# Substitutions in a nanobody modelled against Thermoplasma Cas2

The starting design is a 125-residue nanobody set against an acidic helix and adjoining loop of its target, the CRISPR-associated endoribonuclease Cas2 from an unclassified Thermoplasma. All structures and outcomes here are computed predictions, with nothing measured in a laboratory.

Target sequence: MYAILVYDVDEKRVSKINKYLKRYLIWVQNSVFEGEITDALLNEMMEGLDERLEEGDSVILYKFKTKGYVDRFIIGEKRDLNVI

Starting nanobody: EVQLVESGGGLVQPGGSLRLSCAASGVTRNIRTAGWFRQAPGKGREFVATHKRLRDGVRTNYADSVKGRFTISRDNAGNSVYLQMNSLRAEDTAVYYCLFRKFNANYVEMRYNYWGQGTQVTVSS

Predicted starting complex, target first:
């Protein structure tokens, strides 16, 4: 499946959450991650994320059956995305 | 289903102490997170403290307004959560609600909160 994940956490924890999510998904910008992922790895990622989050934090996960459901449109400077 | 009953609230003078208890009926073994929220009259429910059981230990978190004064704990079986409140102030006056939070990555709403009915804490001369 293809996933898009957006999180909102305290600024002092942003870097730690970013480092954790890089094990599973590609960092796009800010607190946005996306990529191909299996159901098993997605569940592992979300379990570990729940463990790391604190009160007031939020996460939204958008799941798509295939990458073909997602069209990405960009305005502004083109970043070097680590799409692997 | 999980049902929660808070106790230990009451009237106390500024600088005093209270210990809140929250007893869960039902199965809480798989529930990692327990905590306390409070609601003052005319205000929204605000975070006080959480206790999270981890694979390798425990993590507690506190609202800045209660750090160093309040201590959250949970019994070994995980069916009760406690809040030790020291150095109480007038602004701590509120209804205190306990929380048990279930997590399941296969649900659309991955976190589900079980709330108690609340216990009144009044800090007044």

Numbering is sequential along each chain, not an antibody scheme, and residues are the binder's unless marked as the target's.

Arg32 in CDR1 and Arg111 in CDR3 form salt bridges with target Asp50, while Arg101 pairs with target Glu55. From CDR2, Lys52 and Arg59 hydrogen-bond to the target backbone where the helix ends. Phe103, Ala105, Asn106 and Met110 of CDR3 cover the helix between target Asn43 and Asp50. Each round modifies the incumbent, the best design so far.

## Round 1

The substitutions p.Lys52His and p.Arg111Tyr replace a lysine bonded to the backbone of target Asp50 and Leu53 and an arginine holding target Asp50. Predicted binding is reduced, and the starting design stays. No reliable pose emerges, but giving up two positive charges plausibly suits this acidic patch poorly.

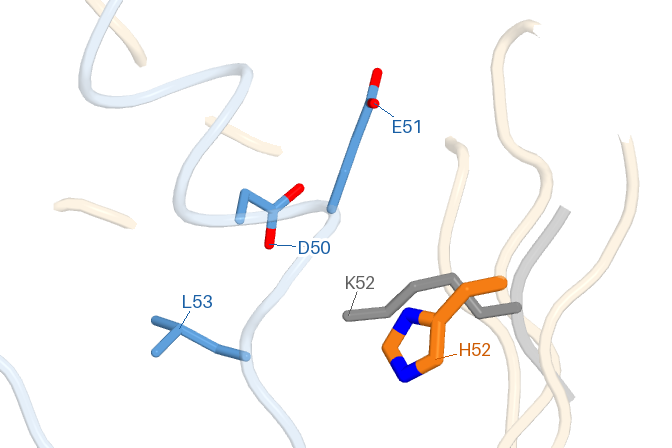
The p.Lys52His site with target Asp50, Glu51 and Leu53, showing the old side chain in gray, the new in orange and target residues in blue. In every panel, a dashed line is a polar contact in that particular model; a bond that most other predictions lack is treated as absent in the text.

## Round 2

This round combines p.Leu54Lys, p.Arg55His, p.Phe103Leu and p.Arg111His. Leu54 rests on target Glu51, which Arg55 grazes; Phe103 covers target Met46, Glu47 and Asp50, the partner of Arg111. Computed binding goes down. The variant cannot be placed with confidence, so loss of the aromatic cover or the salt bridge is only a possible cause.

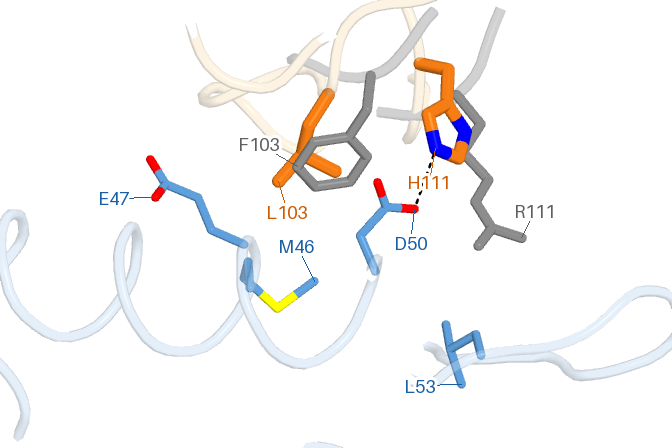
The p.Phe103Leu and p.Arg111His sites with target Met46, Glu47, Asp50 and Leu53.

## Round 3

Here p.Arg55Ser shortens the residue grazing target Glu51, and p.Val108Arg alters a CDR3 position with no lasting target contact. The variant is a better predicted binder and becomes the incumbent. Ser55 still only grazes target Glu51 and Arg108 finds no stable partner, so direct contacts do not explain the gain.

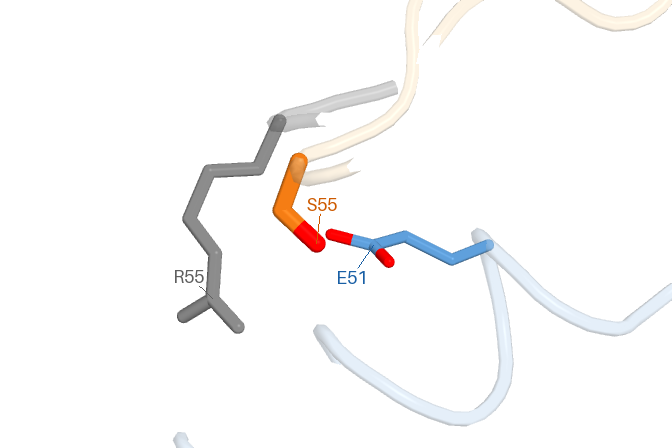
The p.Arg55Ser site beside target Glu51.

## Round 4

The substitutions are p.Arg32Lys, p.Arg59Ser, p.Phe103Ile and p.Arg111Phe. In the incumbent, Arg32 pairs with target Glu47, Asp50 and Glu51, Arg59 with target Glu54, and Arg111 with target Asp50, while Phe103 lies on the helix. Predicted binding is greatly reduced. No dependable pose results, perhaps because three arginines serving the acidic surface go at once.

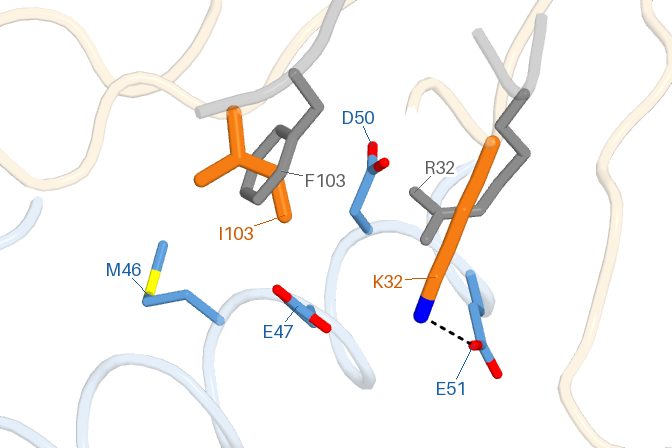
The p.Phe103Ile and p.Arg32Lys sites with target Met46, Glu47, Asp50 and Glu51.

## Round 5

A single substitution, p.Tyr107Ala, removes a CDR3 ring that has no persistent contact with the target. Computed binding goes up sharply, and Ala107 is carried forward. The alanine makes no persistent contact either. A small side chain may let the loop settle more favorably, although the contacts do not show this.

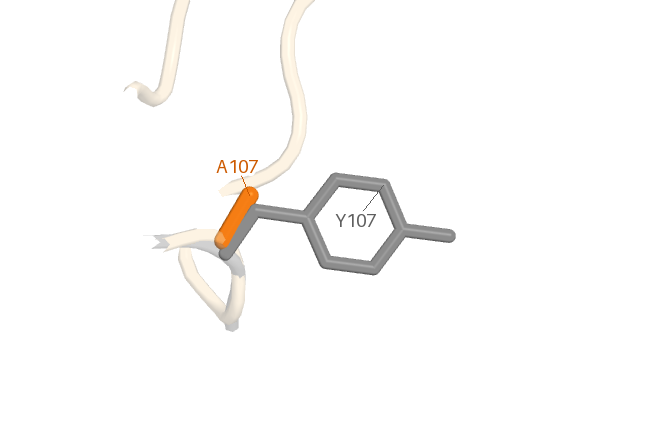
The p.Tyr107Ala site, with no target residue near enough to draw.

## Round 6

This variant carries p.Ser55Tyr, p.Arg59Asn, p.Arg101Leu and p.Asn106Tyr. Ser55 brushes target Glu51, the arginines pair with target Glu54 and Glu55, and Asn106 hydrogen-bonds to target Asn43. It is a far poorer predicted binder. Its placement is uncertain, but neither asparagine nor leucine can supply a salt bridge to the target's loop glutamates.

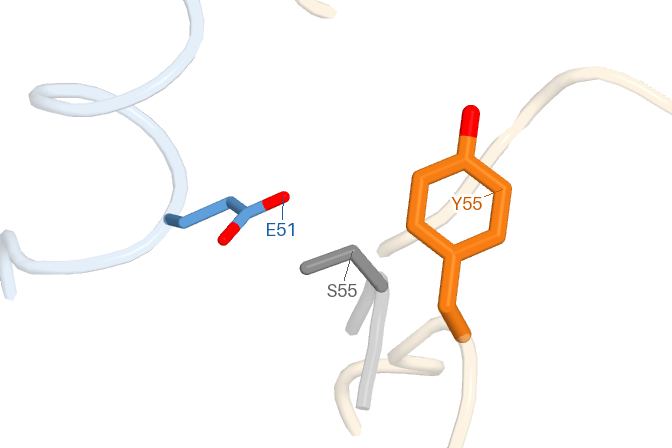
The p.Ser55Tyr site near target Glu51, with the variant overlaid on the incumbent's pose.

## Round 7

Three CDR2 substitutions, p.Leu54Asn, p.Ser55Leu and p.Arg59Ile, accompany p.Arg111Lys. The old CDR2 residues all meet target Glu51, Arg59 also reaches target Glu54, and Arg111 holds target Asp50. Computed binding falls steeply, leaving no trustworthy pose. Isoleucine cannot reproduce the polar bonds of Arg59, one of several possible causes.

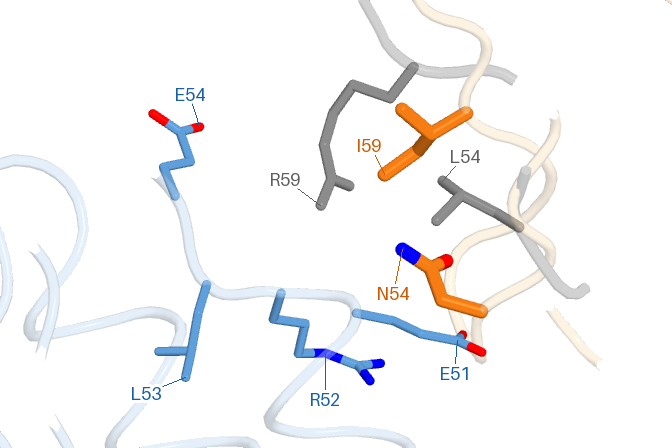
The p.Arg59Ile and p.Leu54Asn sites with target Glu51, Arg52, Leu53 and Glu54.

## Round 8

The round introduces p.Leu54Asp, p.Val58Ser, p.Ala105Pro and p.Arg108Glu. Leu54 lies against target Glu51 and Ala105 against target Asn43; the other two lack regular partners. Predicted binding is reduced. Pro105 extends its packing to target Glu47, but Asp54 puts a negative charge beside target Glu51. That repulsion, along with the charge reversal at position 108, probably disfavors an acidic site.

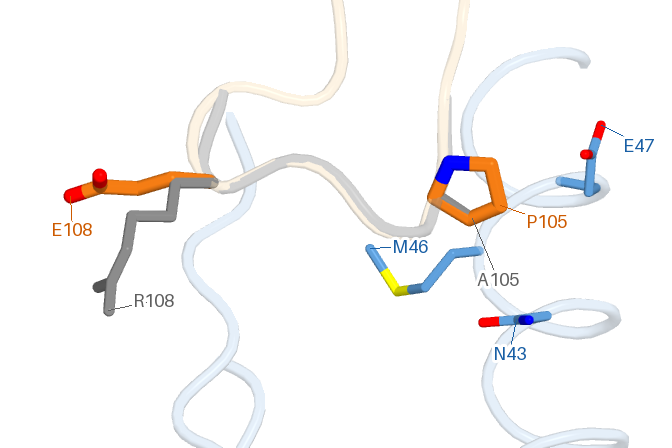
The p.Ala105Pro and p.Arg108Glu sites with target Asn43, Met46 and Glu47.

## Round 9

Here p.Ala34Val, p.Leu54Ile, p.Ala105Pro and p.Tyr112Lys come together. Of the old residues, only Leu54 and Ala105 consistently touch the target, at its Glu51 and Asn43. Predicted binding is improved, and all four enter the incumbent.

Ile54 stays against target Glu51, and Pro105 spans target Asn43 and Glu47. Ser55 gains a backbone hydrogen bond to target Glu51, while Arg111 loses its bond to the backbone of target Asp50. Broader packing, a stiffer loop or the added charge of Lys112 could each help, but none is isolated.

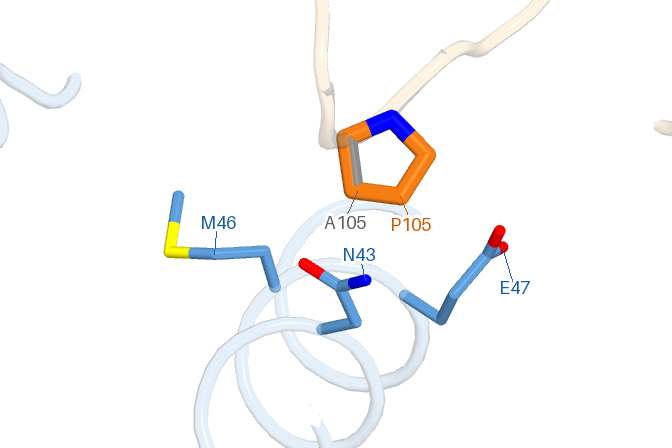
The p.Ala105Pro site with target Asn43, Met46 and Glu47.

## Round 10

The set p.Arg32Lys, p.Arg101Glu, p.Phe103His and p.Arg111Ile replaces the phenylalanine on the helix and three arginines that between them pair with target Glu47, Asp50 and Glu55. The result is a much poorer predicted binder with no well-defined pose. Glu101 would be expected to repel target Glu55, and Ile111 offers target Asp50 no charge.

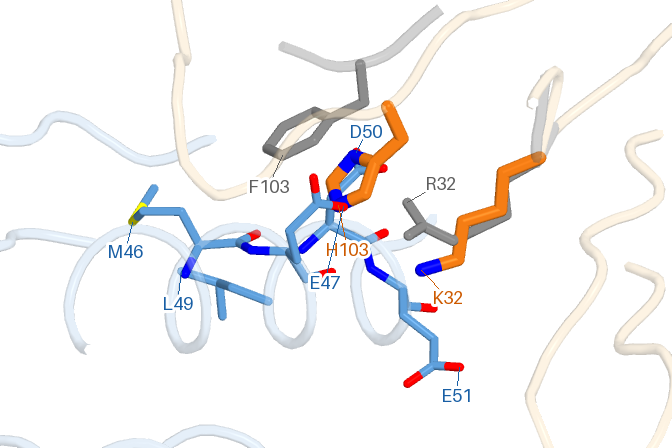
The p.Arg32Lys and p.Phe103His sites overlaid on the incumbent's pose, with target Met46, Glu47, Leu49, Asp50 and Glu51.

## Round 11

With p.Asn106Arg, a long, charged residue replaces the amide hydrogen-bonded to target Asn43. Predicted binding is essentially unchanged, and Asn106 stays. Arg106 leans on target Asn43 without the hydrogen bond, suggesting that the bond is dispensable or that packing and charge make up for it.

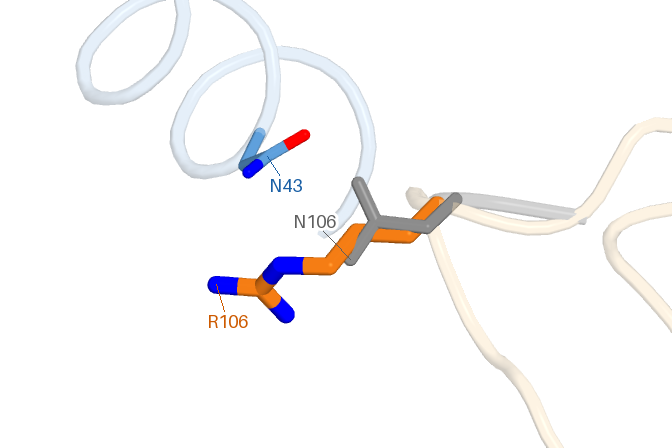
The p.Asn106Arg site beside target Asn43.

## Round 12

The substitution p.Arg53Glu reverses the charge of a CDR2 residue that just reaches target Glu51. Computed binding stays about level, so the incumbent is kept. Glu53 has no lasting target contact, and framework Phe37 now rests against target Glu55. Position 53 appears too peripheral for its charge to matter much.

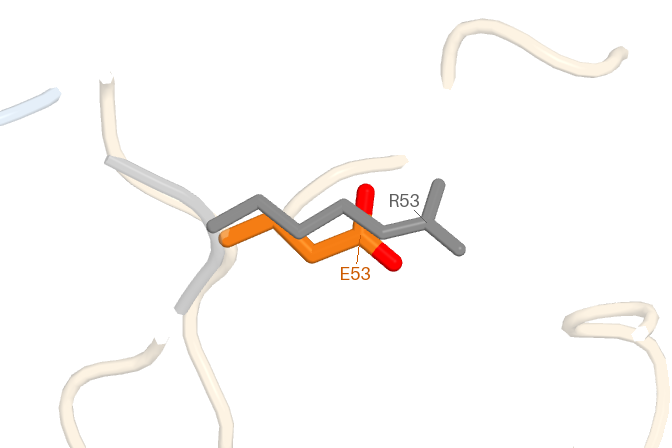
The p.Arg53Glu site, with no target residue within drawing range.

## Round 13

Two serines arrive through p.Asn106Ser and p.Arg111Ser, replacing the hydrogen-bond partner of target Asn43 and a salt-bridge partner of target Asp50. Predicted binding is strongly reduced. Each serine only skims its target residue. Since position 106 gave up its hydrogen bond without cost in round 11, the lost salt bridge is the likelier cause, though neither serine is tested alone.

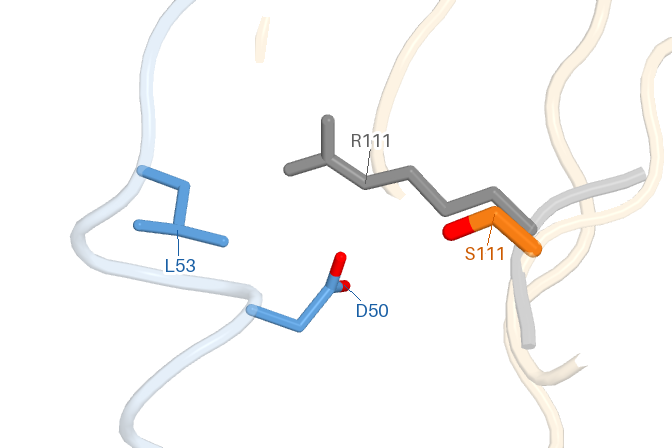
The p.Arg111Ser site with target Asp50 and Leu53.

## Round 14

The substitution p.Arg108Val restores the starting residue where arginine has no stable target partner. Computed binding goes down, and Arg108 stays. Val108 also lacks a partner, while Arg59 now sits near the like-charged target Lys16. Arg108 may act through longer-range attraction or loop shape, which would also fit rounds 3 and 8.

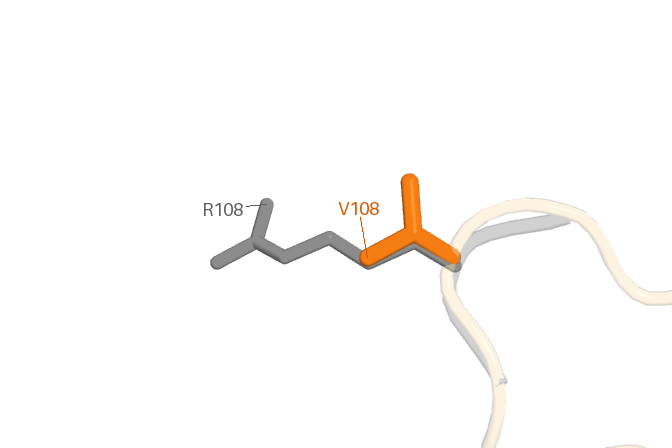
The p.Arg108Val site, with no target residue close enough to show.

## Round 15

This round joins p.Lys52Gly, p.Ile54Val, p.Arg101Lys and p.Arg111Lys. Lys52 bonds to the backbone of target Asp50, Glu51 and Leu53, Ile54 touches target Glu51, and the arginines pair with target Glu55 and Asp50. The variant is a far poorer predicted binder and has no reliable placement. Glycine cannot reach the carbonyls at the helix end, and the lysines may be imperfect stand-ins for arginine.

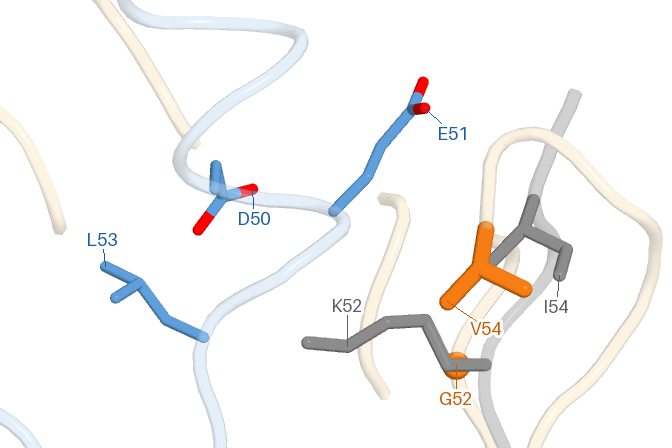
The p.Lys52Gly and p.Ile54Val sites with target Asp50, Glu51 and Leu53.

## Round 16

On its own, p.Arg101Lys changes the partner of target Glu55 while preserving its charge. Computed binding drops sharply. Lys101 still forms the salt bridge, and Arg111 even adds contacts with target Asp50 and Leu53, so the contacts do not account for the loss. The reach and flat, hydrogen-bonding guanidinium group of arginine probably matter beyond charge alone.

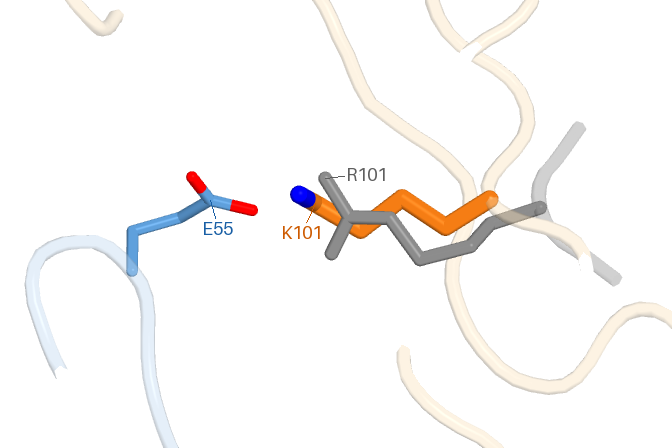
The p.Arg101Lys site beside target Glu55.

## Round 17

The pair p.Arg59Gln and p.Arg111Gly replaces one arginine bonded to target Glu54 and the backbone of target Glu51, and another paired with target Asp50. Predicted binding is greatly reduced. The pose is unresolved, but two salt bridges become impossible, in line with the other losses involving these positions.

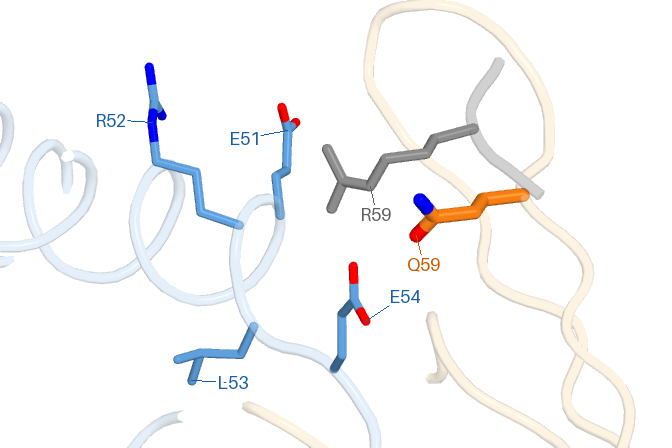
The p.Arg59Gln site with target Glu51, Arg52, Leu53 and Glu54.

## Round 18

The substitutions p.Pro105Leu and p.Met110Leu alter the proline lying on target Asn43 and Glu47 and the methionine lying on target Met46. This is a much poorer predicted binder. Leu105 meets target Asn43 and Met46, Leu110 scarcely reaches target Met46, and Asn106 loses its hydrogen bond. Branched leucines seem to disturb the fit of CDR3 along the helix, though their effects cannot be separated.

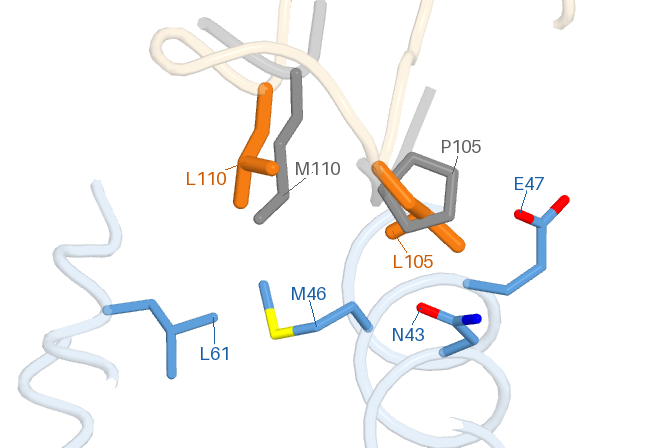
The p.Pro105Leu and p.Met110Leu sites with target Asn43, Met46, Glu47 and Leu61.

## The final design and what the predictions favor

The best design is the incumbent from round 9, carrying p.Ala34Val, p.Leu54Ile, p.Arg55Ser, p.Ala105Pro, p.Tyr107Ala, p.Val108Arg and p.Tyr112Lys. It is a far better predicted binder than the start, and its interface is modelled with moderate confidence.

Final nanobody: EVQLVESGGGLVQPGGSLRLSCAASGVTRNIRTVGWFRQAPGKGREFVATHKRISDGVRTNYADSVKGRFTISRDNAGNSVYLQMNSLRAEDTAVYYCLFRKFNPNAREMRKNYWGQGTQVTVSS

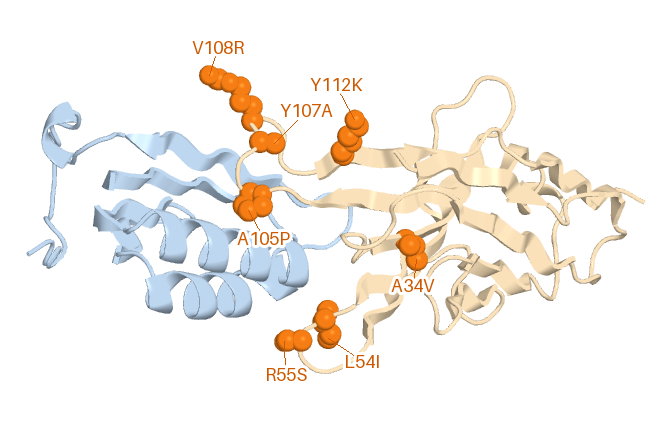
The final complex, with the target in pale blue, the binder in pale orange and side chains that differ from the start as orange spheres.

The predictions favor basic side chains facing the target's acids. The clearest case is Arg101 against target Glu55, where even lysine falls well short. Arg111 on target Asp50, Arg32 on target Glu47 and Asp50, Arg59 on target Glu54 and Lys52 on the helix-end backbone also appear worth keeping, although they are only ever changed in combination.

Along the helix, the favored design packs with aromatic Phe103, compact Pro105 and flexible Met110, and sets nonpolar Ile54 against target Glu51. Away from direct contact, alanine is strongly preferred to tyrosine at binder position 107, and arginine is preferred to valine at 108. Position 53 tolerates glutamate, and 106 tolerates arginine.

The predictions argue against shortening or neutralizing the salt-bridging arginines and against placing leucines at 105 and 110 together. More tentatively, they disfavor acidic residues directly opposite target Glu51 or Glu55.